# Side-chain substitutions in a minibinder against an AtuA-like ferredoxin-fold protein

The target is an AtuA-like ferredoxin-fold domain-containing protein from the Terrabacteria group.

Target sequence: MALVQLSEIAQTRSGDKGDSSDVSIFAQNKELYEIFKQEITEERVFEHFKQLVTGPVQRFEMDNLLALKFLIDGALAGGASQSLRSDSLGKCFGSNLLRMKIEVPDHILAGAKCFRYPN

Starting binder sequence: DNPEELDMLIRILAARFVDAEGPMSQKKMLKLADKFAKQLRKKAGKLSPEEFFEWAARLIAAIEKGAEAGKKFLYNN

Predicted starting complex, target first:
């Protein structure tokens, strides 16, 4: 098992629609996708964003795209101080989710391509 | 562009179409994701990788205007 920051092995996209934000995370292969389903839970995503959102977080599983989608209610309406800054093509919440770290079995991680991601 | 990057882009685009449709059940989300991915793979098979990436940028701009604009672009271009 290795602790890996999602930015090293995954890509995300986010968007917003009214009071909600959506974030999708894309796995490289099915083995990683199953790990994503185990590790990237609604609870962990809520904890990751708790200072920016009022909740709740709903997870959707797009198995045929090897992607998880999170619908985050109250993200954009959570405070005037956070402002309605645009998230052009999903950079704000998507980039933030990539900071999350998960445990990945070594043999699955060995099969994954590591992305460069500026910190 | 390598085949893995092209496949990833197709999956991202399909997810963007689903997102543009708005809230839906898990079952409907899977059906729409499959539908859009099939259309996008068909288009990718007709273009060089460079042509597809350029076309995909135009598609993304259309989807940002809404699901109907994105679908109009997809089916007419």
């Amino acid at each position: 098992m290795a602790l890996v920051q999602l930015s090293e092995i995954a890509q995300t996209r986010s968007g917003d629609k009214g009071d909600s934000s959506d974030v999708s995370i894309f796995a490289q292969n099915k083995e990683l996708y199953e790990i994503f389903k185990q590790e990237i839970t609604e609870e962990r995503v809520f904890e990751h964003f708790k200072q920016l959102v009022t909740g709740p977080v709903q997870r959707f599983e797009m198995d045929n795209l090897l992607a998880l989608k999170f619908l985050i209610d109250g993200a954009l309406a959570g405070g005037a101080s956070q402002s309605l800054r645009s998230d052009s093509l999903g950079k704000c919440f998507g980039s933030n989710l990539l900071r999350m770290k998960i445990e990945v079995p070594d043999h699955i991680l060995a099969g994954a391509k590591c992305f460069r991601y500026p910190n | 562009d390598n085949p893995e990057e092209l496949d990833m882009l197709i999956r991202i685009l399909a997810a963007r179409f689903v997102d543009a449709e708005g809230p839906m059940s898990q079952k409907k989300m899977l059906k729409l994701a499959d539908k859009f991915a099939k259309q996008l793979r068909k288009k990718a098979g007709k273009l060089s990788p460079e042509e597809f990436f350029e076309w995909a940028a135009r598609l993304i701009a259309a989807i940002e205007k809404g699901a109907e604009a994105g679908k109009k672009f997809l089916y007419n271009n």

All structures and effects on binding described here come from computational prediction, not from experiment.

## Binder helix 1 and the surface around target Phe26

Design 1 combines Arg11Val, Leu30Gln and Ala37Tyr. In the starting binder, Arg11 hydrogen-bonds to the backbone of target Ala27 and Leu65 and lies against Leu65 and Leu66. Binder Leu30 touches target Met62 and forms a backbone hydrogen bond with Asn64, while binder Ala37 grazes target Leu65. Predicted binding is weaker, and the start remains the incumbent, the best design so far. The model cannot place the variant reliably. Valine cannot form arginine's side-chain hydrogen bonds, but any of the three substitutions could contribute.

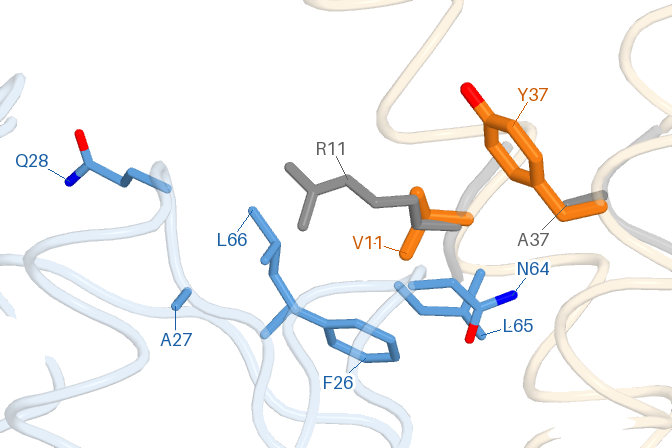
Arg11Val and Ala37Tyr near target Ala27, Asn64, Leu65 and Leu66, with old side chains gray, new ones orange and target residues blue. Dashes in these pictures mark polar contacts in a single prediction; the discussion ignores those that don't recur across predictions.

Design 2 carries only Ala15Met, replacing an alanine that rests on target Phe26. The modelled interface improves, and this design becomes the incumbent. Methionine keeps that contact and also reaches target Ser24, Met62, Leu65 and Lys69. Its flexible, nonpolar chain probably fills space over the target's strands that alanine leaves empty.

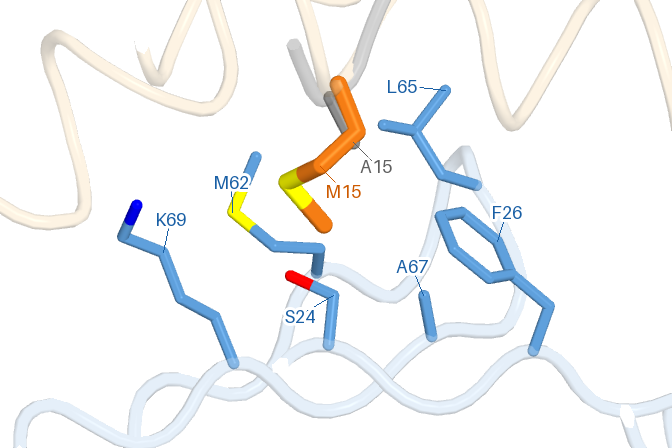
Ala15Met among target Ser24, Phe26, Met62, Leu65 and Lys69.

Design 3 introduces Arg11Phe, Met15Phe and Leu30Phe, replacing the arginine bonded to the target backbone, the methionine over target Phe26 and the leucine on target Met62. It is far less likely to bind, by the model, and is set aside. No dependable binding geometry emerges. Three rigid rings may fit poorly where more adaptable chains sat, although their effects cannot be separated.

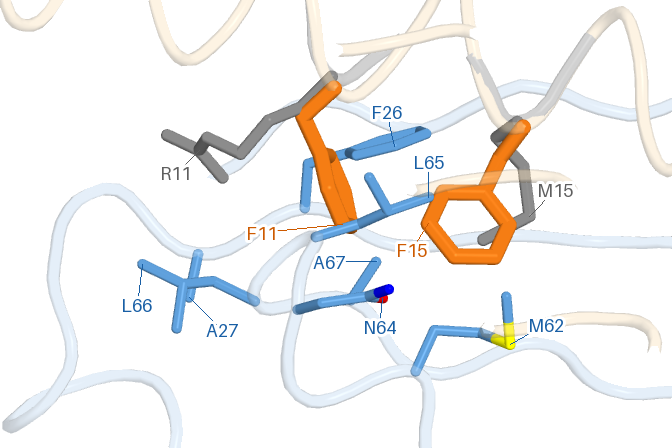
Met15Phe and Arg11Phe, overlaid on the earlier design's pose, near target Phe26, Met62, Leu65 and Leu66.

Design 4 pairs Ala14Trp with Arg16Tyr. Binder Ala14 contacts target Leu65, and binder Arg16 sits near the similarly charged target Arg13. Predicted binding is much weaker, so the incumbent stands. The complex is too uncertain to assign contacts, but tryptophan may be too large for the space beside target Leu65.

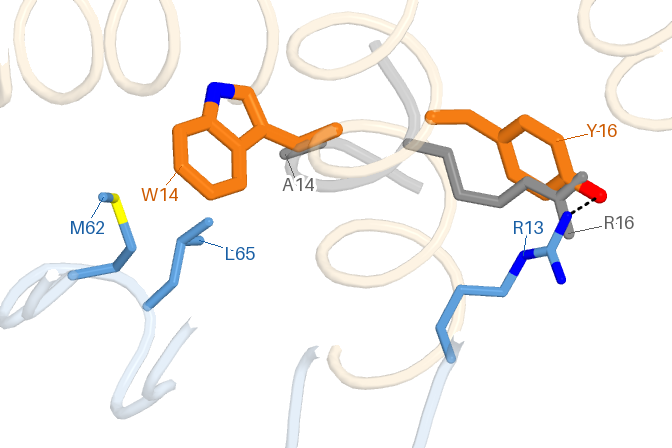
Ala14Trp and Arg16Tyr with target Arg13, Met62 and Leu65.

Design 5 makes Met8Val and Asp19Glu. Binder Met8 lies against target Phe26 and Gln28. Binder Asp19, close to the negative charge of target Asp22, forms a salt bridge with target Lys69 and a backbone hydrogen bond with Lys17. The modelled interface deteriorates sharply, and neither substitution is kept. Val8 only brushes target Gln11, and Glu19 retains both charged neighbours but loses the hydrogen bond. Reduced nonpolar contact and a displaced carboxylate may outweigh a new contact between binder Arg16 and target Arg13.

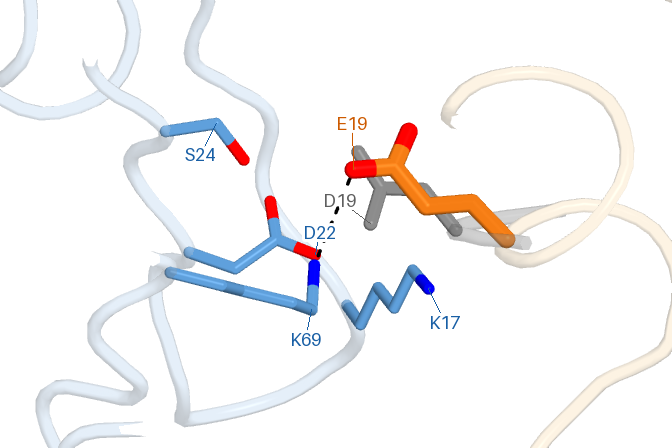
Asp19Glu beside target Lys17, Asp22, Ser24 and Lys69.

## The flanks at target Leu65 and Arg13

Design 6 combines Leu6Val in helix 1 with Ala37Leu in helix 2. Neither original residue touches the target consistently in the incumbent. The variant is expected to be a much stronger binder, and both substitutions carry forward. Leu37 settles against target Asn64 and Leu65, while Val6 stays out of contact. Extra coverage of this target helix is a plausible contribution, but Ala37Leu is not tested alone.

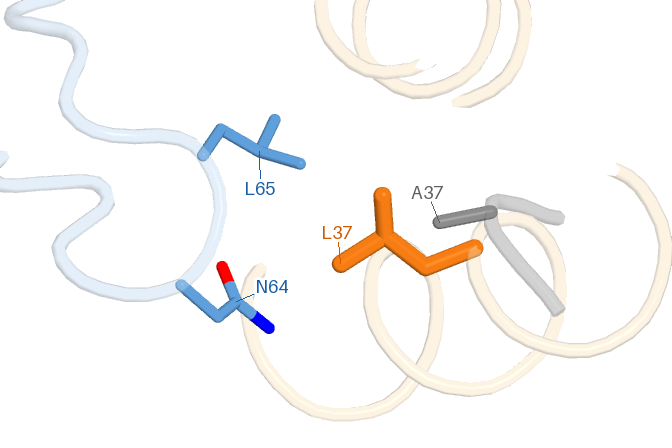
Ala37Leu beside target Asn64 and Leu65.

Design 7 introduces Asp1Ser, Leu9Ser and Arg16Val, at the N-terminus and in helix 1, where none of the old residues now holds a persistent target contact. Predicted binding is stronger, making this the incumbent. Val16 touches target Arg13, and neither serine engages the target. Removing a positive charge near that arginine is chemically reasonable, but the contacts do not establish which substitution matters.

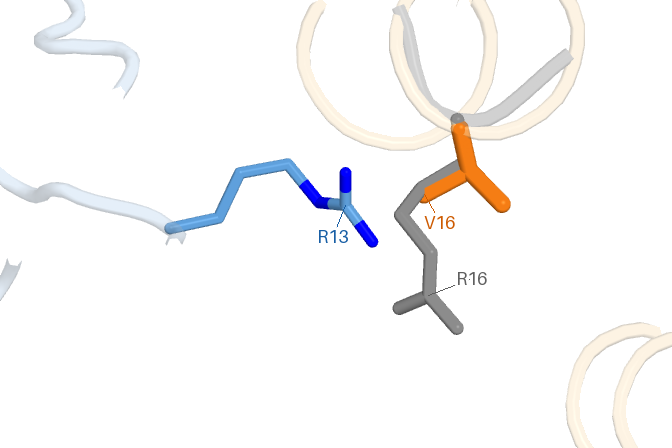
Arg16Val next to target Arg13.

Design 8 carries Asn2Tyr and Arg11Ser. Binder Asn2 grazes target Lys113, and binder Arg11 still bridges the backbone of target Ala27 and Leu65. By the model, this design is less likely to bind, and it is dropped. Tyr2 makes no lasting contact. Ser11 touches target Phe26 and Leu65 and keeps the hydrogen bond to Leu65, but loses Ala27 and Leu66, suggesting that arginine's reach matters.

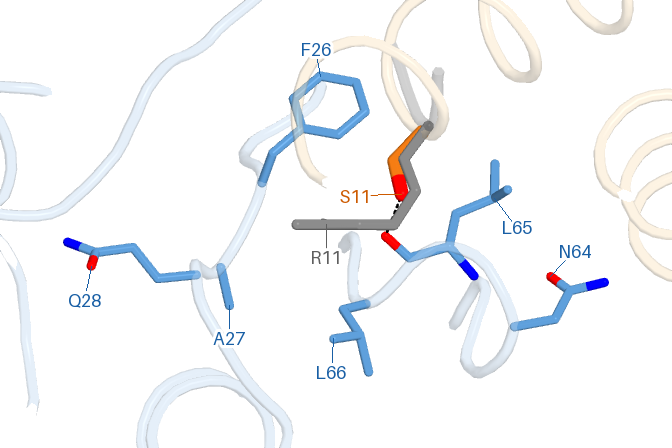
Arg11Ser near target Phe26, Ala27, Leu65 and Leu66.

Design 9 makes Val16Arg, Val18Ile and Lys31Arg. Of the replaced residues, only Val16 meets the target, at Arg13. Predicted binding is essentially unchanged, and the incumbent stays. The restored arginine also lies against target Arg13, despite their like charges, and the other two positions remain off the interface. Valine at position 16 therefore seems dispensable.

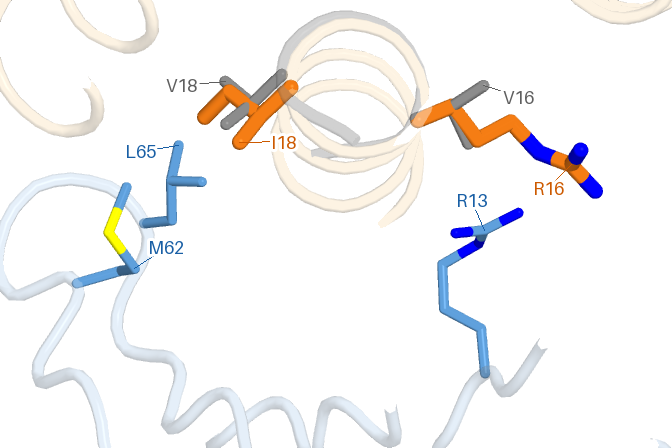
Val16Arg and Val18Ile with target Arg13, Met62 and Leu65.

Design 10 combines Arg11Leu, Val16Thr and Asp19Trp. In the incumbent, Arg11 bonds to the target backbone, Val16 touches target Arg13, and Asp19 forms salt bridges with target Arg13 and Lys69. The modelled interface deteriorates, and the design is not retained. Leu11 contacts target Phe26 and Leu65 without hydrogen bonds, and Thr16 disengages. Trp19 rests on target Lys17 and Asp22, with a backbone hydrogen bond to Lys17. Elsewhere, binder Ile12 gains target Arg13 and binder Met8 loses target Gln28. The new contacts probably fail to replace the lost polar interactions.

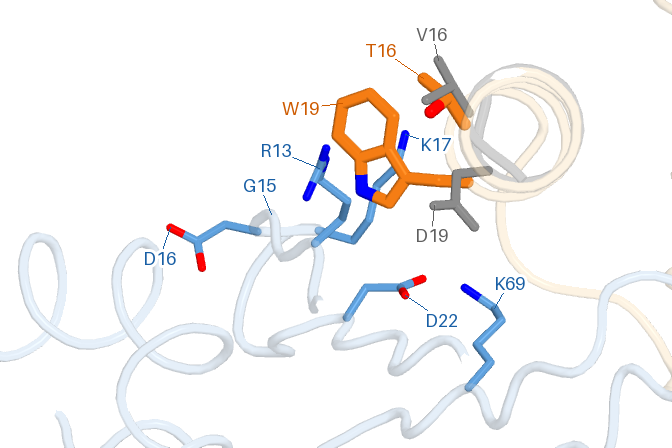
Asp19Trp and Val16Thr near target Arg13, Lys17, Asp22 and Lys69.

Design 11 pairs Leu37Thr, at the contact with target Asn64 and Leu65, with Ala57Thr, off the interface in helix 3. It is about as likely to bind, by the model, and does not replace the incumbent. Thr37 only skims target Leu65, and binder Met8 loses target Gln28. Leucine's fuller contact thus appears unnecessary, leaving the large gain in design 6 incompletely explained.

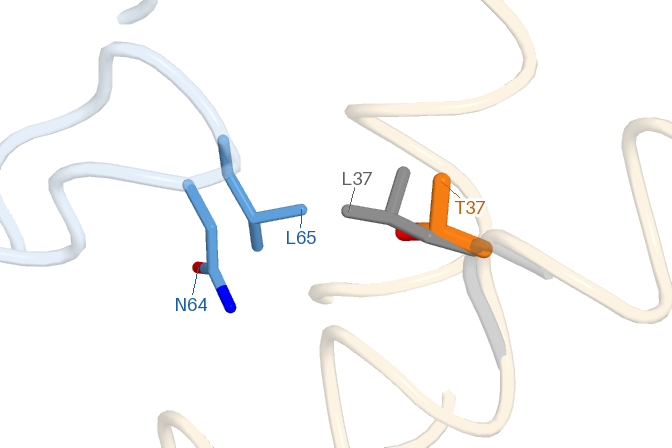
Leu37Thr beside target Asn64 and Leu65.

## The binder scaffold and the face over target Phe26 and Met62

Design 12 introduces Phe17Met, Gly45Lys and Ala67Pro in helices 1, 2 and 4, all at positions without sustained target contact. The modelled interface is comparable, and the incumbent is kept. None of the new residues engages the target, which may explain the tolerance, even though proline often disrupts helices.

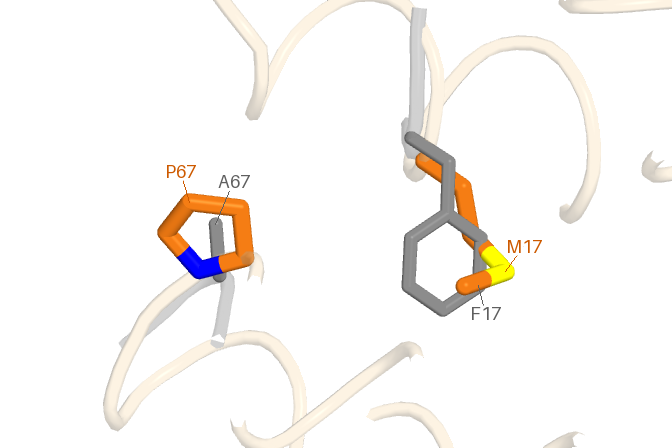
Phe17Met and Ala67Pro, with no target residue near enough to draw.

Design 13 makes Met15Trp and Ala33Ile. Binder Met15 spans target Ser24, Phe26, Met62, Leu65 and Lys69, and binder Ala33 touches target Leu65. The result is expected to be a much weaker binder and is discarded. Trp15 adds target Arg13, Ser14 and a hydrogen bond to Ser24, but loses Lys69, while Ile33 adds target Asn64. Other contacts form nearby, yet binder Val16 and Asp19 both lose target Arg13, and binder Met8 loses target Gln28. The added bulk may strain the fit despite the new contacts.

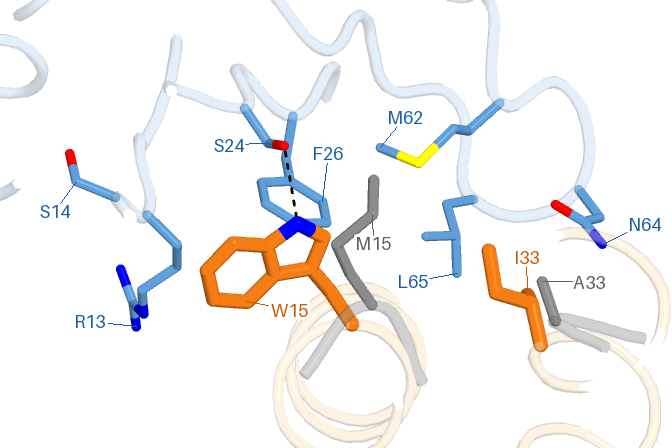
Met15Trp and Ala33Ile among target Arg13, Ser24, Phe26, Asn64 and Leu65.

Design 14 combines Val16Arg, opposite target Arg13, with Leu37Met, opposite target Asn64 and Leu65. Predicted binding stays about level, leaving the incumbent in place. Both new side chains keep those partners, although binder Met8 loses target Gln28. Methionine appears an adequate nonpolar substitute for leucine, and the like charge at position 16 again seems tolerated.

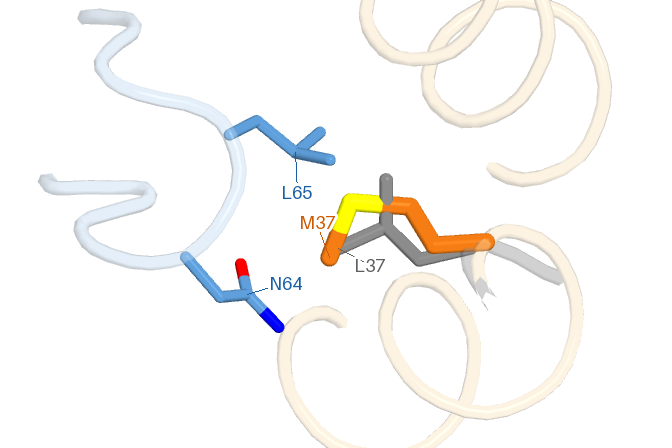
Leu37Met beside target Asn64 and Leu65.

Design 15 carries Val16Arg, Gln26Glu and Ala69Gln. Binder Val16 touches target Arg13, while binder Ala69 has no regular partner. Binder Gln26 lies along target Phe60 and Glu61 and hydrogen-bonds to the Glu61 backbone. The modelled interface deteriorates greatly, and the incumbent holds. The binder shifts: its Glu26 disengages, its Met29 loses target Phe60 and Met62, and its Met15 loses target Lys69. Binder Gln69 and Phe73 now reach target Met62 and Phe60, respectively. Since Val16Arg is tolerated elsewhere, Gln26Glu is a plausible cause, removing a hydrogen-bond donor and adding negative charge near target Glu61, though Ala69Gln may contribute.

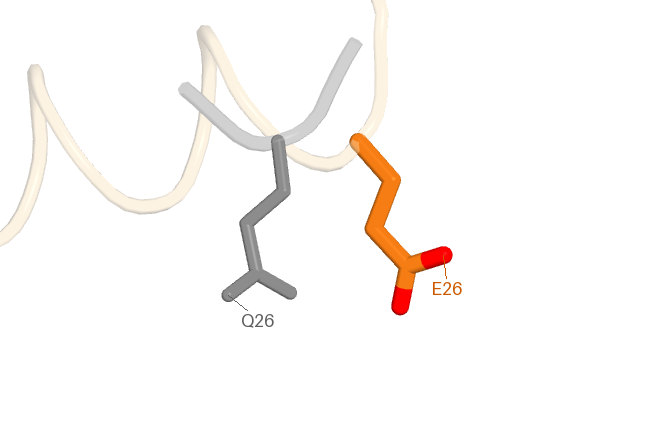
Gln26Glu, with the old binder overlaid on the new pose and no target residue near enough to draw.

## The target-facing side of binder helix 1

Design 16 pairs Met8Ser with Arg11Ile, replacing the methionine on target Phe26 and Gln28 and the arginine bonded to target Ala27 and Leu65. Predicted binding is weaker, and neither substitution is adopted. Ser8 falls out of contact, and Ile11 touches target Phe26 and Leu65 without hydrogen bonds. Both losses may reflect a need for long side chains here, with a polar tip at position 11.

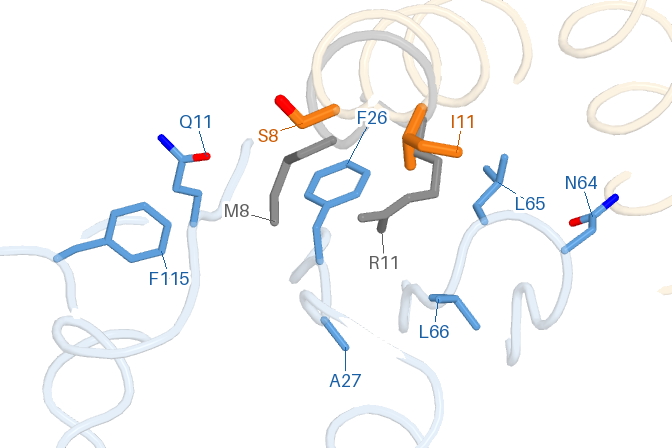
Arg11Ile and Met8Ser near target Gln11, Phe26, Ala27, Leu65 and Leu66.

Design 17 makes the single substitution Ala14Asp, where alanine lightly touches target Leu65. By the model, it is far less likely to bind, so alanine stays. The variant has no reliable placement on the target. A larger, charged group is probably costly to accommodate so close to a nonpolar side chain.

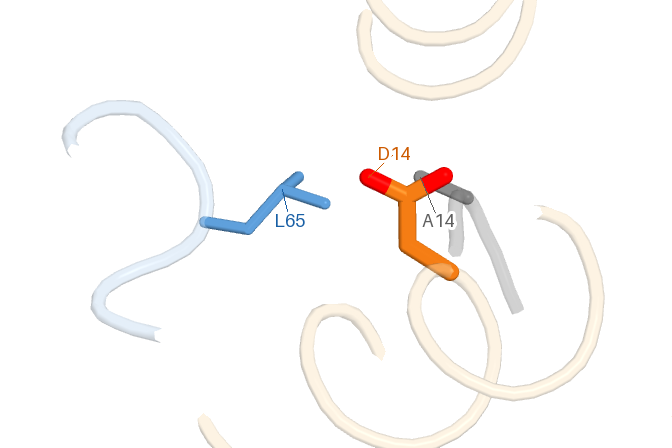
Ala14Asp, overlaid on the earlier design's pose, beside target Leu65.

Design 18 combines Ile12Met and Ala33Ile, at binder residues that touch target Phe26 and Leu65, respectively. It is expected to be a much weaker binder and is not kept. Met12 retains target Phe26 and adds Gln11, binder Met15 gains target Arg13, and Ile33 has no lasting contact. Both designs containing Ala33Ile fare much worse, suggesting a poor fit for this branched residue, but neither isolates it.

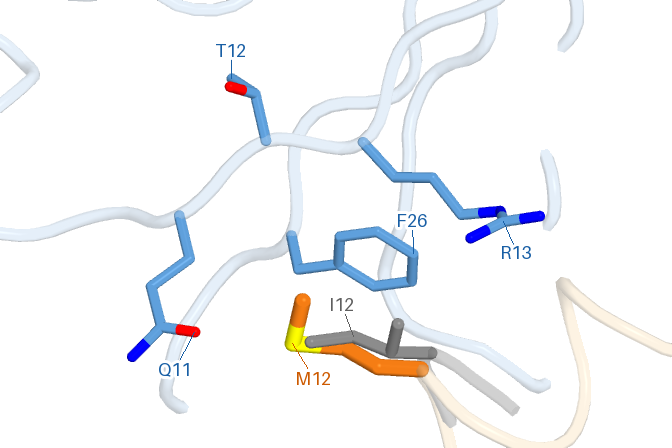
Ile12Met with target Gln11, Thr12, Arg13 and Phe26.

## The interface as a whole

Design 7 ranks best overall, with a confidently modelled interface and much stronger predicted binding than the start. It carries Asp1Ser, Leu6Val, Leu9Ser, Ala15Met, Arg16Val and Ala37Leu.

Final binder sequence: SNPEEVDMSIRILAMVFVDAEGPMSQKKMLKLADKFLKQLRKKAGKLSPEEFFEWAARLIAAIEKGAEAGKKFLYNN

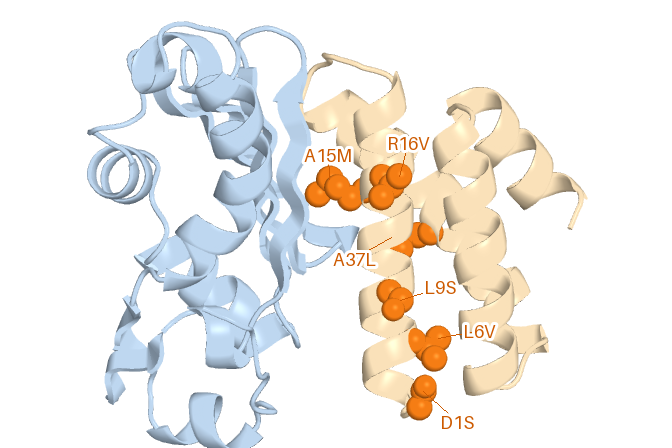
The final complex, with the target pale blue, the binder pale orange and side chains that differ from the start as orange spheres.

The predictions favor two binder helices covering target Phe26, Phe60, Met62 and Leu65 with nonpolar side chains, here binder Met8, Ile12, Met15, Met29, Leu30, Ala33 and Leu37. Flexible methionine at position 15 is the only gain shown in isolation. Position 37 accepts leucine, methionine or threonine, and position 16 accepts valine or arginine.

Around this core, the favored designs keep polar anchors. Binder Arg11 bonds to the backbone of target Ala27 and Leu65, and binder Gln26 to that of target Glu61. Binder Asp19 pairs with target Arg13 and Lys69, while binder Glu4, which is never varied, pairs with target Lys113.

The predictions most directly disfavor aspartate in place of the small binder Ala14. With less certainty, because the substitutions occur in combination, they also argue against aromatic rings at binder positions 14 and 15, isoleucine at 33, a short side chain at 8, negative charge at 26, and replacing Arg11, Asp19 or Leu30.